# Reading a nanobody's interface with a four-helix bundle

The target, a four-helix bundle protein from Bacteroidota: MKIDRPYEQLPVWKNLMEFVKMIYMVTSTFPPDEKEGITRKLRNSVTDIPVFIASGVSSRISIDSKPFLQQASSALMQTETLLLISMHLSIIQASEFESFQNQILVLNDELQQLIIRIDRKFN

The starting binder, a nanobody: QVQLQESGGGLVQAGGSLRLSCAASEHIDSDYFLGWFRQAPGKEREFVAAILLALDSTYYADSVKGRFTISRDNAKRTQYLQMSSLKPEDTAVYYCAAYNDIKGPREPENFNYWGQGTQVTVSS

Backbone model:
């Protein structure tokens, strides 16, 4: 039987899992020469996001959660930057980048709200 | 289980146009590649076109670029392949397919859901 962890209950978690899968699906269409290049970098950065959230919310949210959530936010921005680079290299279209950026805007807002709540509760 | 049904095949003269349809029996989530493949007698099934639903990103085999257009009407649960400037070499059974995994849309072995096929014959 699967055990549901606290971080899986966060509002951001479902949207994030869908975002990760979409990055994998889109990067599966990237030039083969990029398998060890931007494809690998994108997949590494996007998977870091939920890993950092899980590290910070492994049992319950505390003041110690904040640095991990900040790392998750940084990994989200790294992912956006790699997508922007992909657009400038003509690997993805501007419309694809804009769709990802809209998803990232929502995910980032959810992360920042969580960080704000931690600041209010524990500082 | 998703069921796929192609329609719109037939006989057409070289240089002509034809539009294939593929209807799904149920809603398909946006994290799917929807694709078209074709198989001529004695040949392996080959990639023609695909669309990634979430992004409306389209992918084409080099042999059909500029002549074929894939599209999707989500409300009707139907994808389309608009074929123009048809050549005798386009003669084949055309299959629609669906796949929701990370290995990419170009290899037929990656697709788990297939239609029955519709014949397209292009006469010279």
């Amino acid at each position: 039987m699967k055990i549901d962890r606290p971080y899986e209950q966060l509002p951001v978690w479902k949207n994030l899992m869908e975002f990760v899968k979409m990055i994998y699906m889109v990067t599966s269409t990237f030039p083969p020469d990029e398998k060890e290049g931007i494809t690998r970098k994108l997949r590494n950065s996007v998977t870091d996001i939920p890993v950092f959230i899980a590290s910070g919310v492994s049992s319950r949210i505390s003041i110690d959660s904040k640095p991990f959530l900040q790392q998750a936010s940084s990994a989200l921005m790294q992912t956006e930057t790699l997508l922007l680079i992909s657009m400038h290299l003509s690997i993805i279209q501007a419309s694809e980048f804009e769709s990802f950026q809209n998803q990232i805007l929502v995910l980032n807002d959810e992360l920042q709200q969580l960080i704000i709540r931690i600041d209010r509760k524990f500082n | 289980q998703v069921q796929l049904q192609e329609s719109g095949g037939g006989l057409v003269q070289a240089g002509g146009s034809l539009r294939l349809s593929c209807a799904a029996s149920e809603h398909i989530d946006s994290d799917y590649f929807l694709g078209w493949f074709r198989q001529a007698p004695g040949k392996e099934r080959e990639f023609v076109a695909a669309i990634l639903l979430a992004l409306d990103s389209t992918y084409y085999a080099d042999s059909v670029k500029g002549r074929f257009t894939i599209s999707r009407d989500n409300a009707k649960r139907t994808q389309y392949l608009q074929m123009s400037s048809l050549k005798p070499e386009d003669t084949a059974v055309y299959y629609c397919a669906a796949y929701n995994d990370i290995k990419g849309p170009r290899e037929p072995e990656n697709f788990n859901y297939w239609g029955q096929g519709t014949q397209v014959t292009v006469s010279s």

The site is largely helical, taking in the target's Lys21, Met22, Tyr24, Met25, Ser28, Thr29, Glu96 and Phe100. The binder meets it with three loops: CDR1 (Asp31, Phe33), CDR2 (Leu52, Ala54, Leu55, Ser57, Tyr59) and CDR3 (Asn100, Ile102, Gly104, Pro105). Numbering runs sequentially along each chain, without an antibody scheme.

All structures and outcomes here are computed predictions, unverified by measurement. Every substitution is in the binder, and each variant is built on and compared with the working design, the best so far.

## Tyrosine 32 to methionine, phenylalanine 33 to isoleucine, asparagine 100 to methionine

What verdict would you give these substitutions for binding the target?

Prediction: Strongly unfavourable; binding goes down.

Phe33 rests against target Met25 and Thr29, Tyr32 grazes Met25, and the Asn100 backbone hydrogen-bonds to target Lys21. The variant has no dependable pose. Removing both aromatic rings may undermine CDR1 packing, though no substitution is isolated.

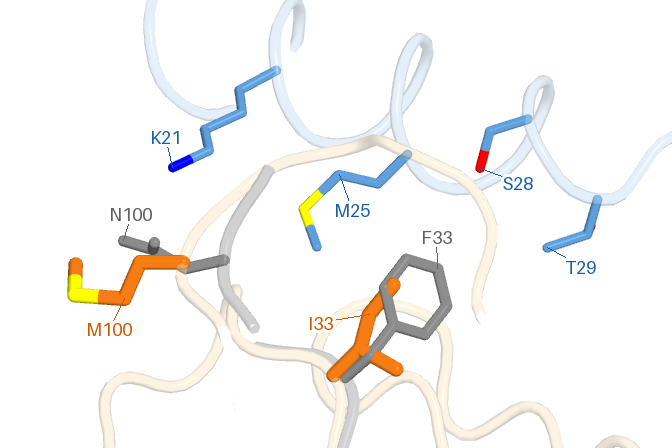
Phenylalanine 33 to isoleucine and asparagine 100 to methionine, laid onto the earlier pose, with old side chains gray, new ones orange and target Lys21, Met25, Ser28 and Thr29 blue. The close-ups each come from a single predicted structure, whose polar contacts are dashed; some don't hold up in repeat predictions, and the text doesn't count them.

## Proline 105 to isoleucine

How does this substitution change binding?

Prediction: It boosts binding.

Isoleucine lies against target Thr29, as proline did. Elsewhere, binder Tyr59 gains a hydrogen bond to target Glu96 and binder Ile102 reaches Met25, while Gly104 loses its backbone bond to target Ser28. Releasing proline's backbone constraint may let CDR3 settle better. Ile105 joins the working design.

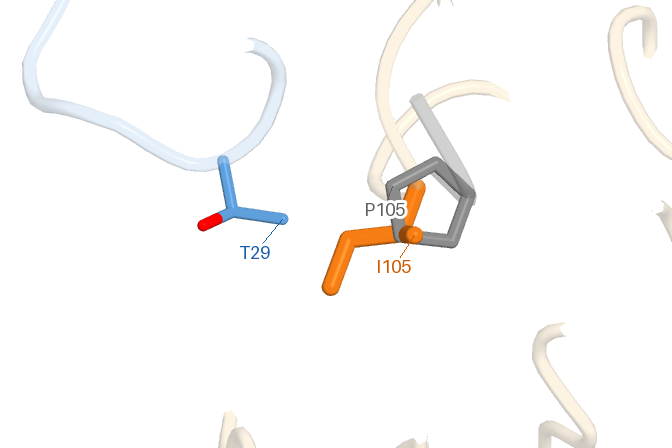
Proline 105 to isoleucine, beside target Thr29.

## Tyrosine 32 to valine, phenylalanine 33 to lysine, tyrosine 59 to phenylalanine

Is this combination affinity-enhancing, affinity-reducing or affinity-neutral?

Prediction: Sharply affinity-reducing.

The model cannot place this variant reliably. Lysine brings charge where Phe33 covers target Met25 and Thr29, valine shrinks the neighbouring side chain, and phenylalanine lacks Tyr59's hydroxyl for bonding to target Glu96. Any of these could contribute.

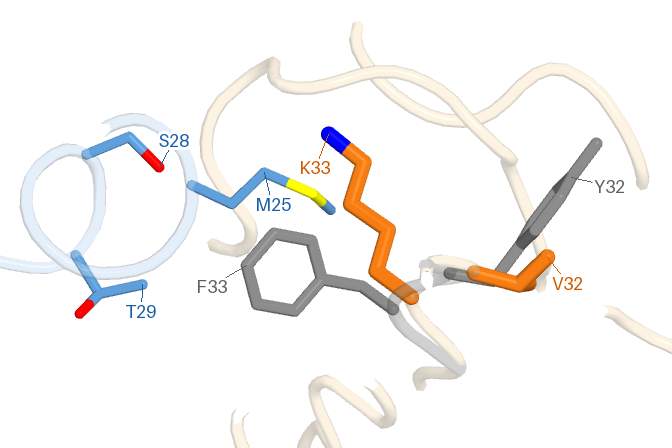
Phenylalanine 33 to lysine and tyrosine 32 to valine, overlaid on the earlier pose near target Met25, Ser28 and Thr29.

## Glycine 104 to serine

Is this variant an improvement over the working design?

Prediction: No, it is a long step backward.

Both residues only brush target Ser28, but binder Ile102 loses its contact with Met25. Glycine permits backbone shapes that serine disfavours, so the loop may shift in this sequence context. The contacts alone hardly explain so large a drop.

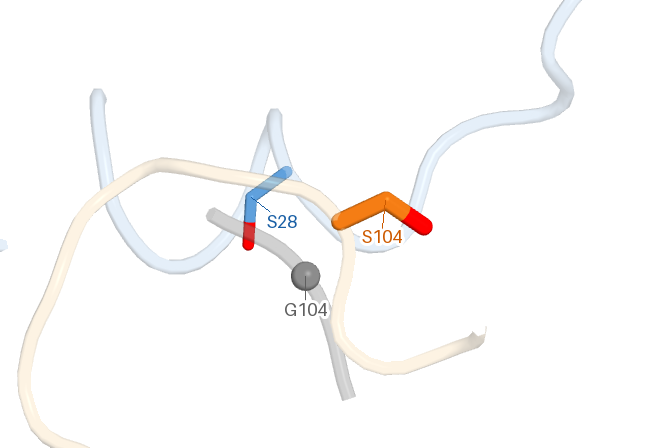
Glycine 104 to serine, beside target Ser28.

## Serine 57 to glutamine, tyrosine 59 to valine, glycine 104 to alanine

How would you characterise the effect on binding?

Prediction: Unfavourable; binding suffers greatly.

Ser57 and Tyr59 both hydrogen-bond to target Glu96. Glutamine is longer than serine, valine has no hydroxyl, and alanine adds a methyl near target Ser28. No convincing pose emerges, perhaps because both of those Glu96 partners are altered.

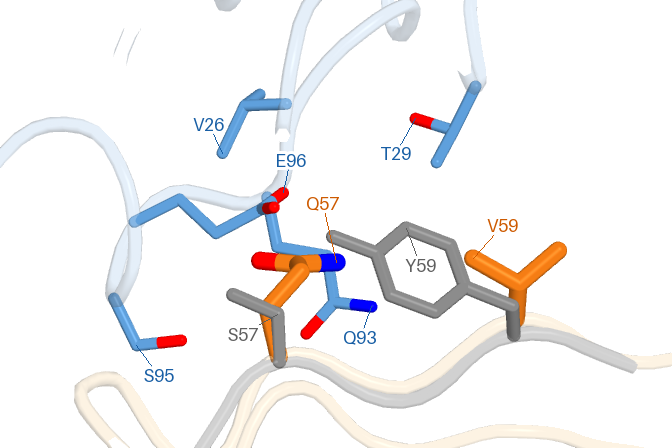
Serine 57 to glutamine and tyrosine 59 to valine, overlaid on the earlier pose near target Thr29 and Glu96.

## Leucine 52 to tyrosine, leucine 55 to proline, tyrosine 59 to glycine

What is your verdict on this set?

Prediction: Unfavourable; binding falls steeply.

Both leucines sit against target Met22, and Leu55 also meets Phe100. Tyrosine adds bulk there, proline restricts the backbone, and glycine removes the side chain spanning target Thr29 and Glu96. With CDR2 so altered, the placement becomes uncertain.

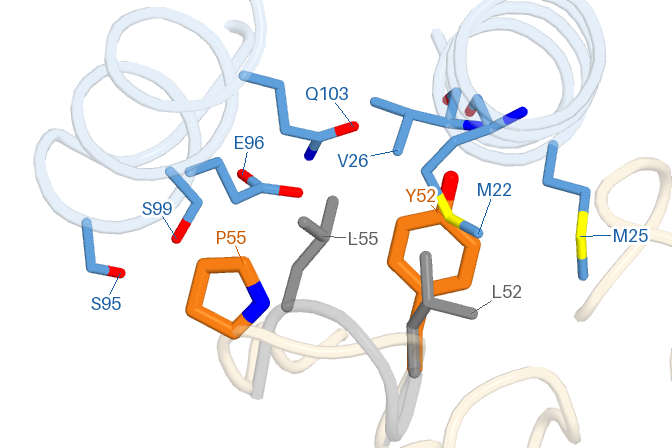
Leucine 52 to tyrosine and leucine 55 to proline, overlaid on the earlier pose near target Met22, Met25 and Val26.

## Aspartate 101 to glutamine, isoleucine 102 to proline, glycine 104 to serine

What happens to binding?

Prediction: These substitutions erode it.

Pro102 keeps isoleucine's contacts with target Tyr24 and Met25, while positions 101 and 104 still only skim Met25 and Ser28. Binder Lys103 even gains a backbone hydrogen bond to Ser28. The contacts do not account for the decline.

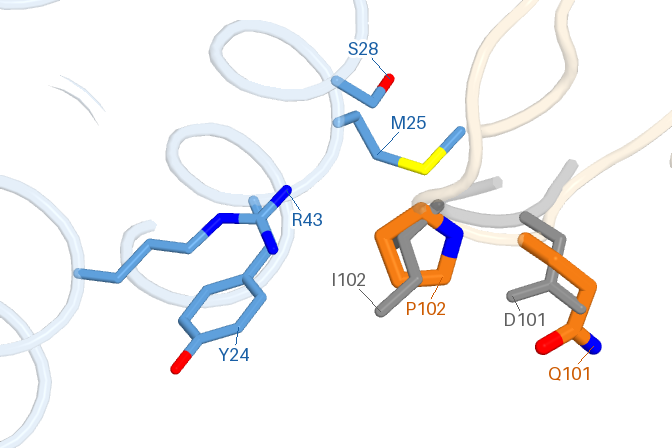
Isoleucine 102 to proline and aspartate 101 to glutamine, near target Tyr24, Met25, Ser28 and Arg43.

## Phenylalanine 33 to tyrosine, leucine 55 to phenylalanine, tyrosine 59 to glutamate

Do these substitutions enhance affinity, reduce it or leave it alone?

Prediction: They reduce it greatly.

The model finds no trustworthy arrangement. Glutamate would replace Tyr59's hydrogen bond to target Glu96 with a like charge, a plausible source of repulsion. The larger side chains at 33 and 55, facing target Met25 and Met22, cannot be judged separately.

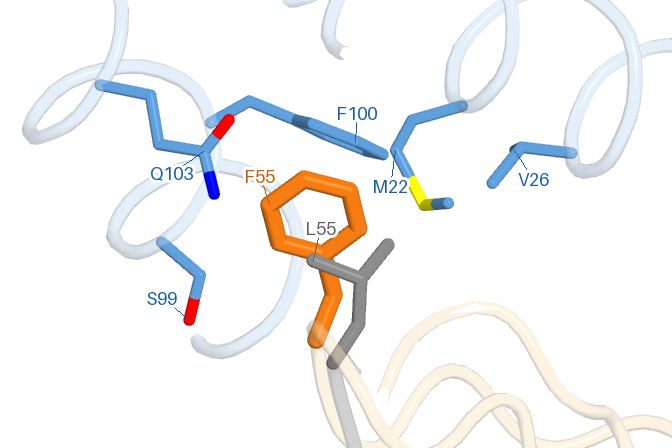
Leucine 55 to phenylalanine, near target Met22, Val26 and Phe100.

## Isoleucine 102 to threonine

Does this variant improve on the working design?

Prediction: No, it is about on par.

Threonine keeps the contacts with target Tyr24 and Met25. Both side chains branch at the beta carbon, so similar shape may suffice despite the added polarity. The working design retains Ile102.

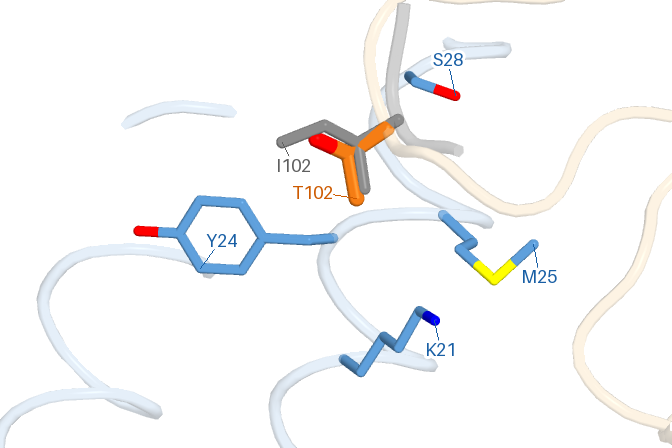
Isoleucine 102 to threonine, near target Tyr24 and Met25.

## Leucine 55 to methionine, serine 57 to aspartate, tyrosine 59 to asparagine

How would you describe the effect on binding?

Prediction: Unfavourable; binding suffers badly.

Methionine keeps position 55 hydrophobic, but aspartate sets a negative charge where Ser57 bonds to target Glu96, and asparagine lacks Tyr59's reach. Those changes may explain why no pose is well supported.

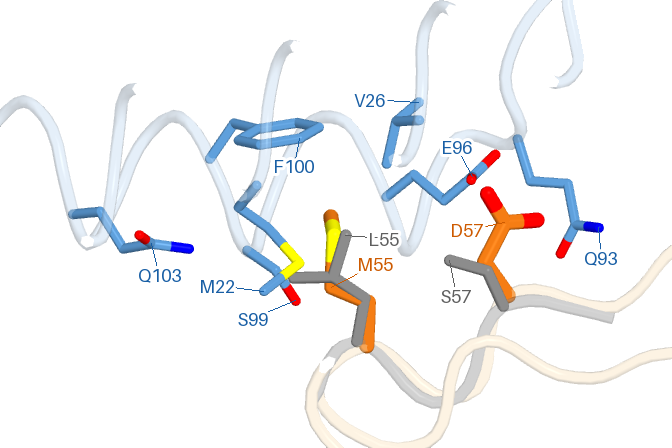
Leucine 55 to methionine and serine 57 to aspartate, overlaid on the earlier pose near target Met22, Glu96 and Phe100.

## Phenylalanine 33 to tyrosine, leucine 55 to methionine, serine 57 to lysine

What verdict does this combination earn?

Prediction: Unfavourable; binding goes down.

Tyr33 hydrogen-bonds to the backbone of target Met25 but gives up the Thr29 contact. Met55 adds Glu96 to leucine's partners, Met22 and Phe100. Lys57 trades serine's hydrogen bond for a salt bridge with Glu96, and binder Tyr59 loses its own bond there. The new contacts apparently fail to repay those losses.

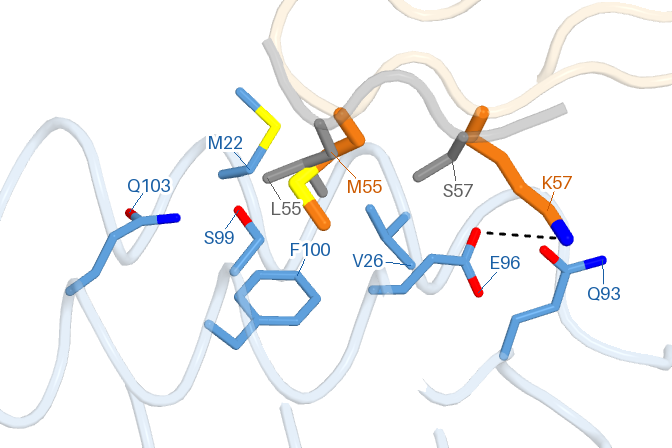
Leucine 55 to methionine and serine 57 to lysine, near target Met22, Glu96 and Phe100.

## Aspartate 31 to glutamate, leucine 52 to isoleucine, leucine 55 to phenylalanine

Briefly, how does binding change?

Prediction: It erodes severely.

Glutamate preserves the charge that pairs Asp31 with target Lys21, and both leucine replacements stay hydrophobic. Yet the variant has no reliable pose. Shape may matter around target Met22, where the branching and bulk of the binder's side chains change.

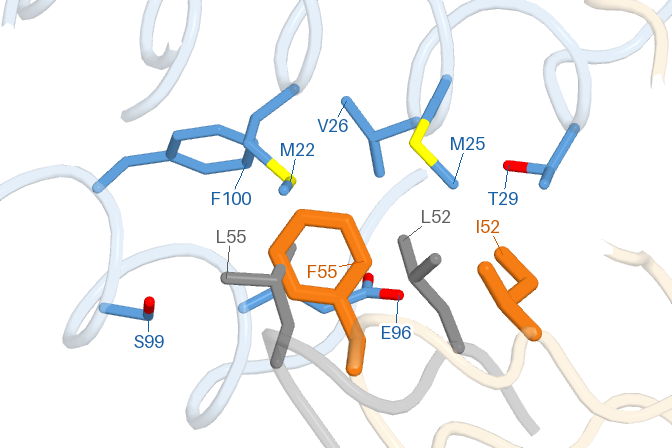
Leucine 55 to phenylalanine and leucine 52 to isoleucine, near target Met22, Met25 and Phe100.

## Leucine 55 to phenylalanine, tyrosine 59 to threonine, glycine 104 to lysine

Where does this set belong: affinity-enhancing, affinity-reducing or affinity-neutral?

Prediction: Strongly affinity-reducing.

Phenylalanine may crowd target Met22, threonine is probably too short to inherit Tyr59's bond to Glu96, and lysine adds a long, charged side chain near Ser28. The pose is too uncertain to tell these possibilities apart.

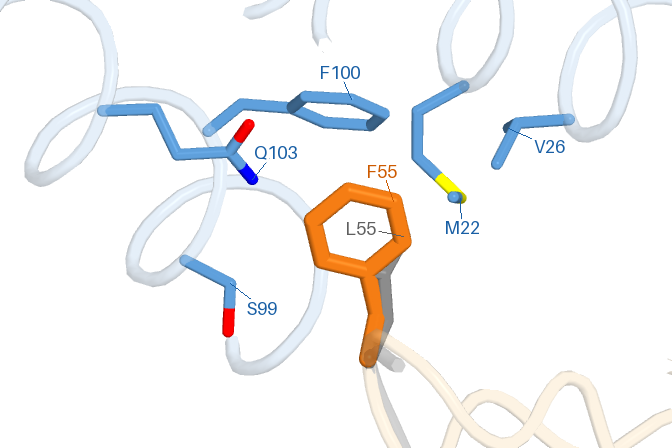
Leucine 55 to phenylalanine, overlaid on the earlier pose near target Met22, Val26 and Phe100.

## Serine 57 to lysine, aspartate 101 to glutamate, isoleucine 102 to glutamate

Is this an improvement over the working design?

Prediction: No, it is a major step backward.

Ser57's hydroxyl at target Glu96 is removed, position 101 lengthens beside Met25, and a charge replaces Ile102 against Tyr24 and Met25. Burying that carboxylate could be costly, but there is no credible pose to check.

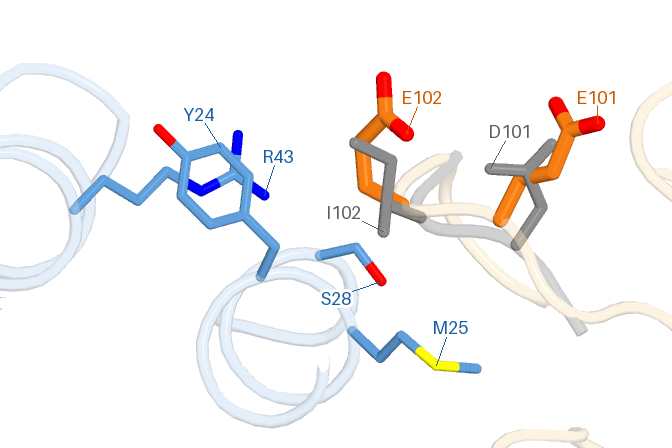
Isoleucine 102 to glutamate and aspartate 101 to glutamate, near target Tyr24, Met25 and Arg43.

## Isoleucine 102 to threonine, glycine 104 to serine, arginine 106 to tyrosine

How would you characterise this variant's effect on binding?

Prediction: Favourable; binding improves.

Arg106 had no lasting target contact, whereas Tyr106 lies against Thr29 and hydrogen-bonds to its backbone. Thr102 keeps target Tyr24, leaves Met25 and gains a backbone bond to Arg43. Ser104 still only brushes target Ser28, but binder Ile105 now bonds to Ser28 backbone to backbone. Binder Leu52 loses its Met22 contact.

Individually, Thr102 is predicted to be neutral and Ser104 very damaging. Tyr106 is thus a plausible contributor, though the three may act together. All enter the working design.

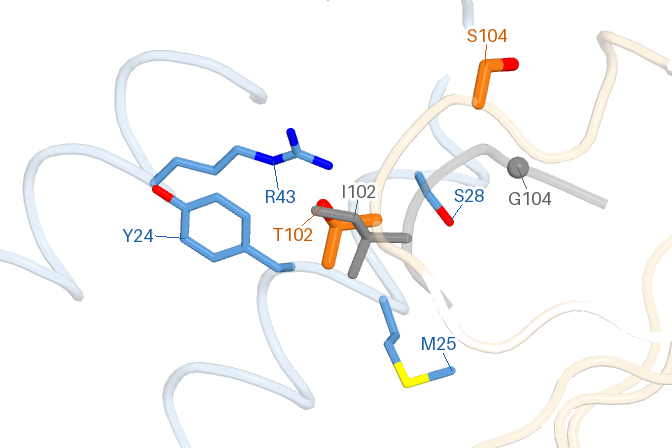
Isoleucine 102 to threonine and glycine 104 to serine, near target Tyr24, Ser28 and Arg43.

## Leucine 55 to asparagine, serine 57 to aspartate, tyrosine 106 to phenylalanine

What verdict would you give here?

Prediction: Strongly unfavourable; binding goes down.

Asparagine puts a polar group against target Met22, aspartate faces the like-charged Glu96, and phenylalanine lacks Tyr106's hydroxyl for bonding to Thr29. The model settles on no clear pose, and each change could share the responsibility.

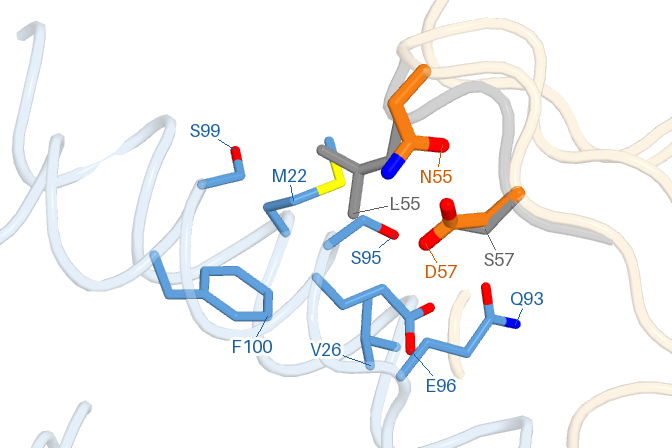
Leucine 55 to asparagine and serine 57 to aspartate, overlaid on the earlier pose near target Met22 and Glu96.

## Aspartate 31 to phenylalanine, tyrosine 99 to leucine, aspartate 101 to asparagine

How do these substitutions change binding?

Prediction: They boost it greatly.

None of the new residues holds a persistent target contact. Asp31's salt bridge to target Lys21 and Asp101's glancing contact with Met25 disappear, and Tyr99 had no stable contact to lose. Instead, binder Tyr32 settles against Lys21 and Met25, and Phe33 extends to Ser28. The benefit seems indirect, perhaps through reshaped loops, and cannot be assigned to one substitution. All three are kept.

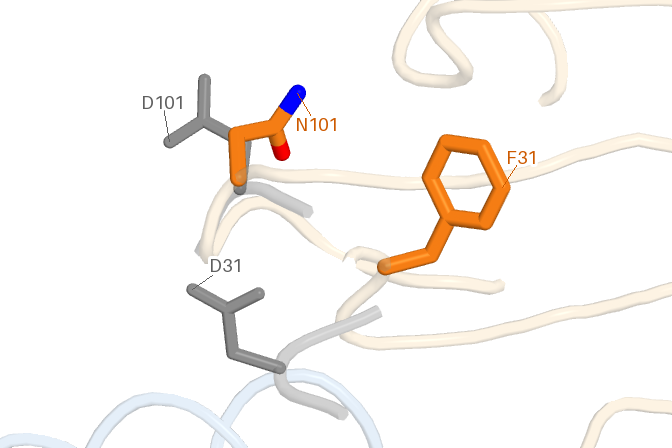
Aspartate 31 to phenylalanine and aspartate 101 to asparagine, with the old binder laid onto the new pose and no target residue close enough to draw.

## What this target wants from a binder

That last variant is the best overall, predicted to bind far better than the start and with a confidently modelled interface. It carries Phe31, Leu99, Asn101, Thr102, Ser104, Ile105 and Tyr106.

Its sequence: QVQLQESGGGLVQAGGSLRLSCAASEHIDSFYFLGWFRQAPGKEREFVAAILLALDSTYYADSVKGRFTISRDNAKRTQYLQMSSLKPEDTAVYYCAALNNTKSIYEPENFNYWGQGTQVTVSS

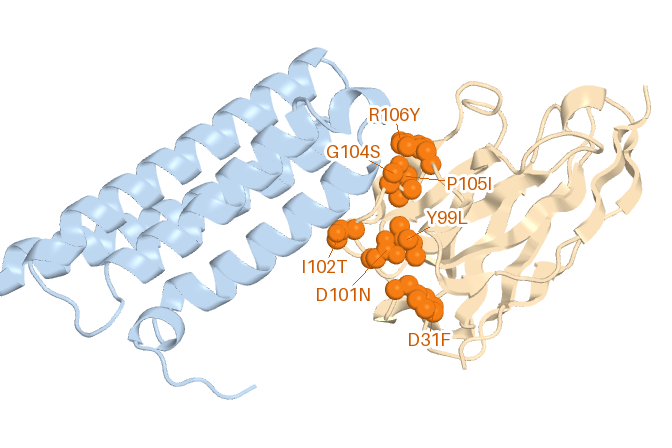
The final complex, with the target pale blue, the binder pale orange and side chains that differ from the start as orange spheres.

The predictions favour aromatic rings at binder positions 32 and 33, covering target Lys21, Met25, Ser28 and Thr29. In CDR2, they favour nonpolar Leu52 against Met25, Ala54 and Leu55 against Met22, and the neutral hydroxyls of Ser57 and Tyr59 at Glu96.

In CDR3, they favour isoleucine over proline at 105, accept threonine at 102 against target Tyr24, and support tyrosine at 106 against Thr29 and Pro32. Backbone hydrogen bonds to target Ser28 and Arg43 accompany this packing.

They disfavour negative charge facing Glu96, loss of the CDR1 rings and replacement of Leu55 or Tyr59, although all that evidence comes from combined substitutions. Serine at 104 is best avoided without its accompanying CDR3 changes. Nor do the predictions prize salt bridges for their own sake: the best design does without the one to Lys21.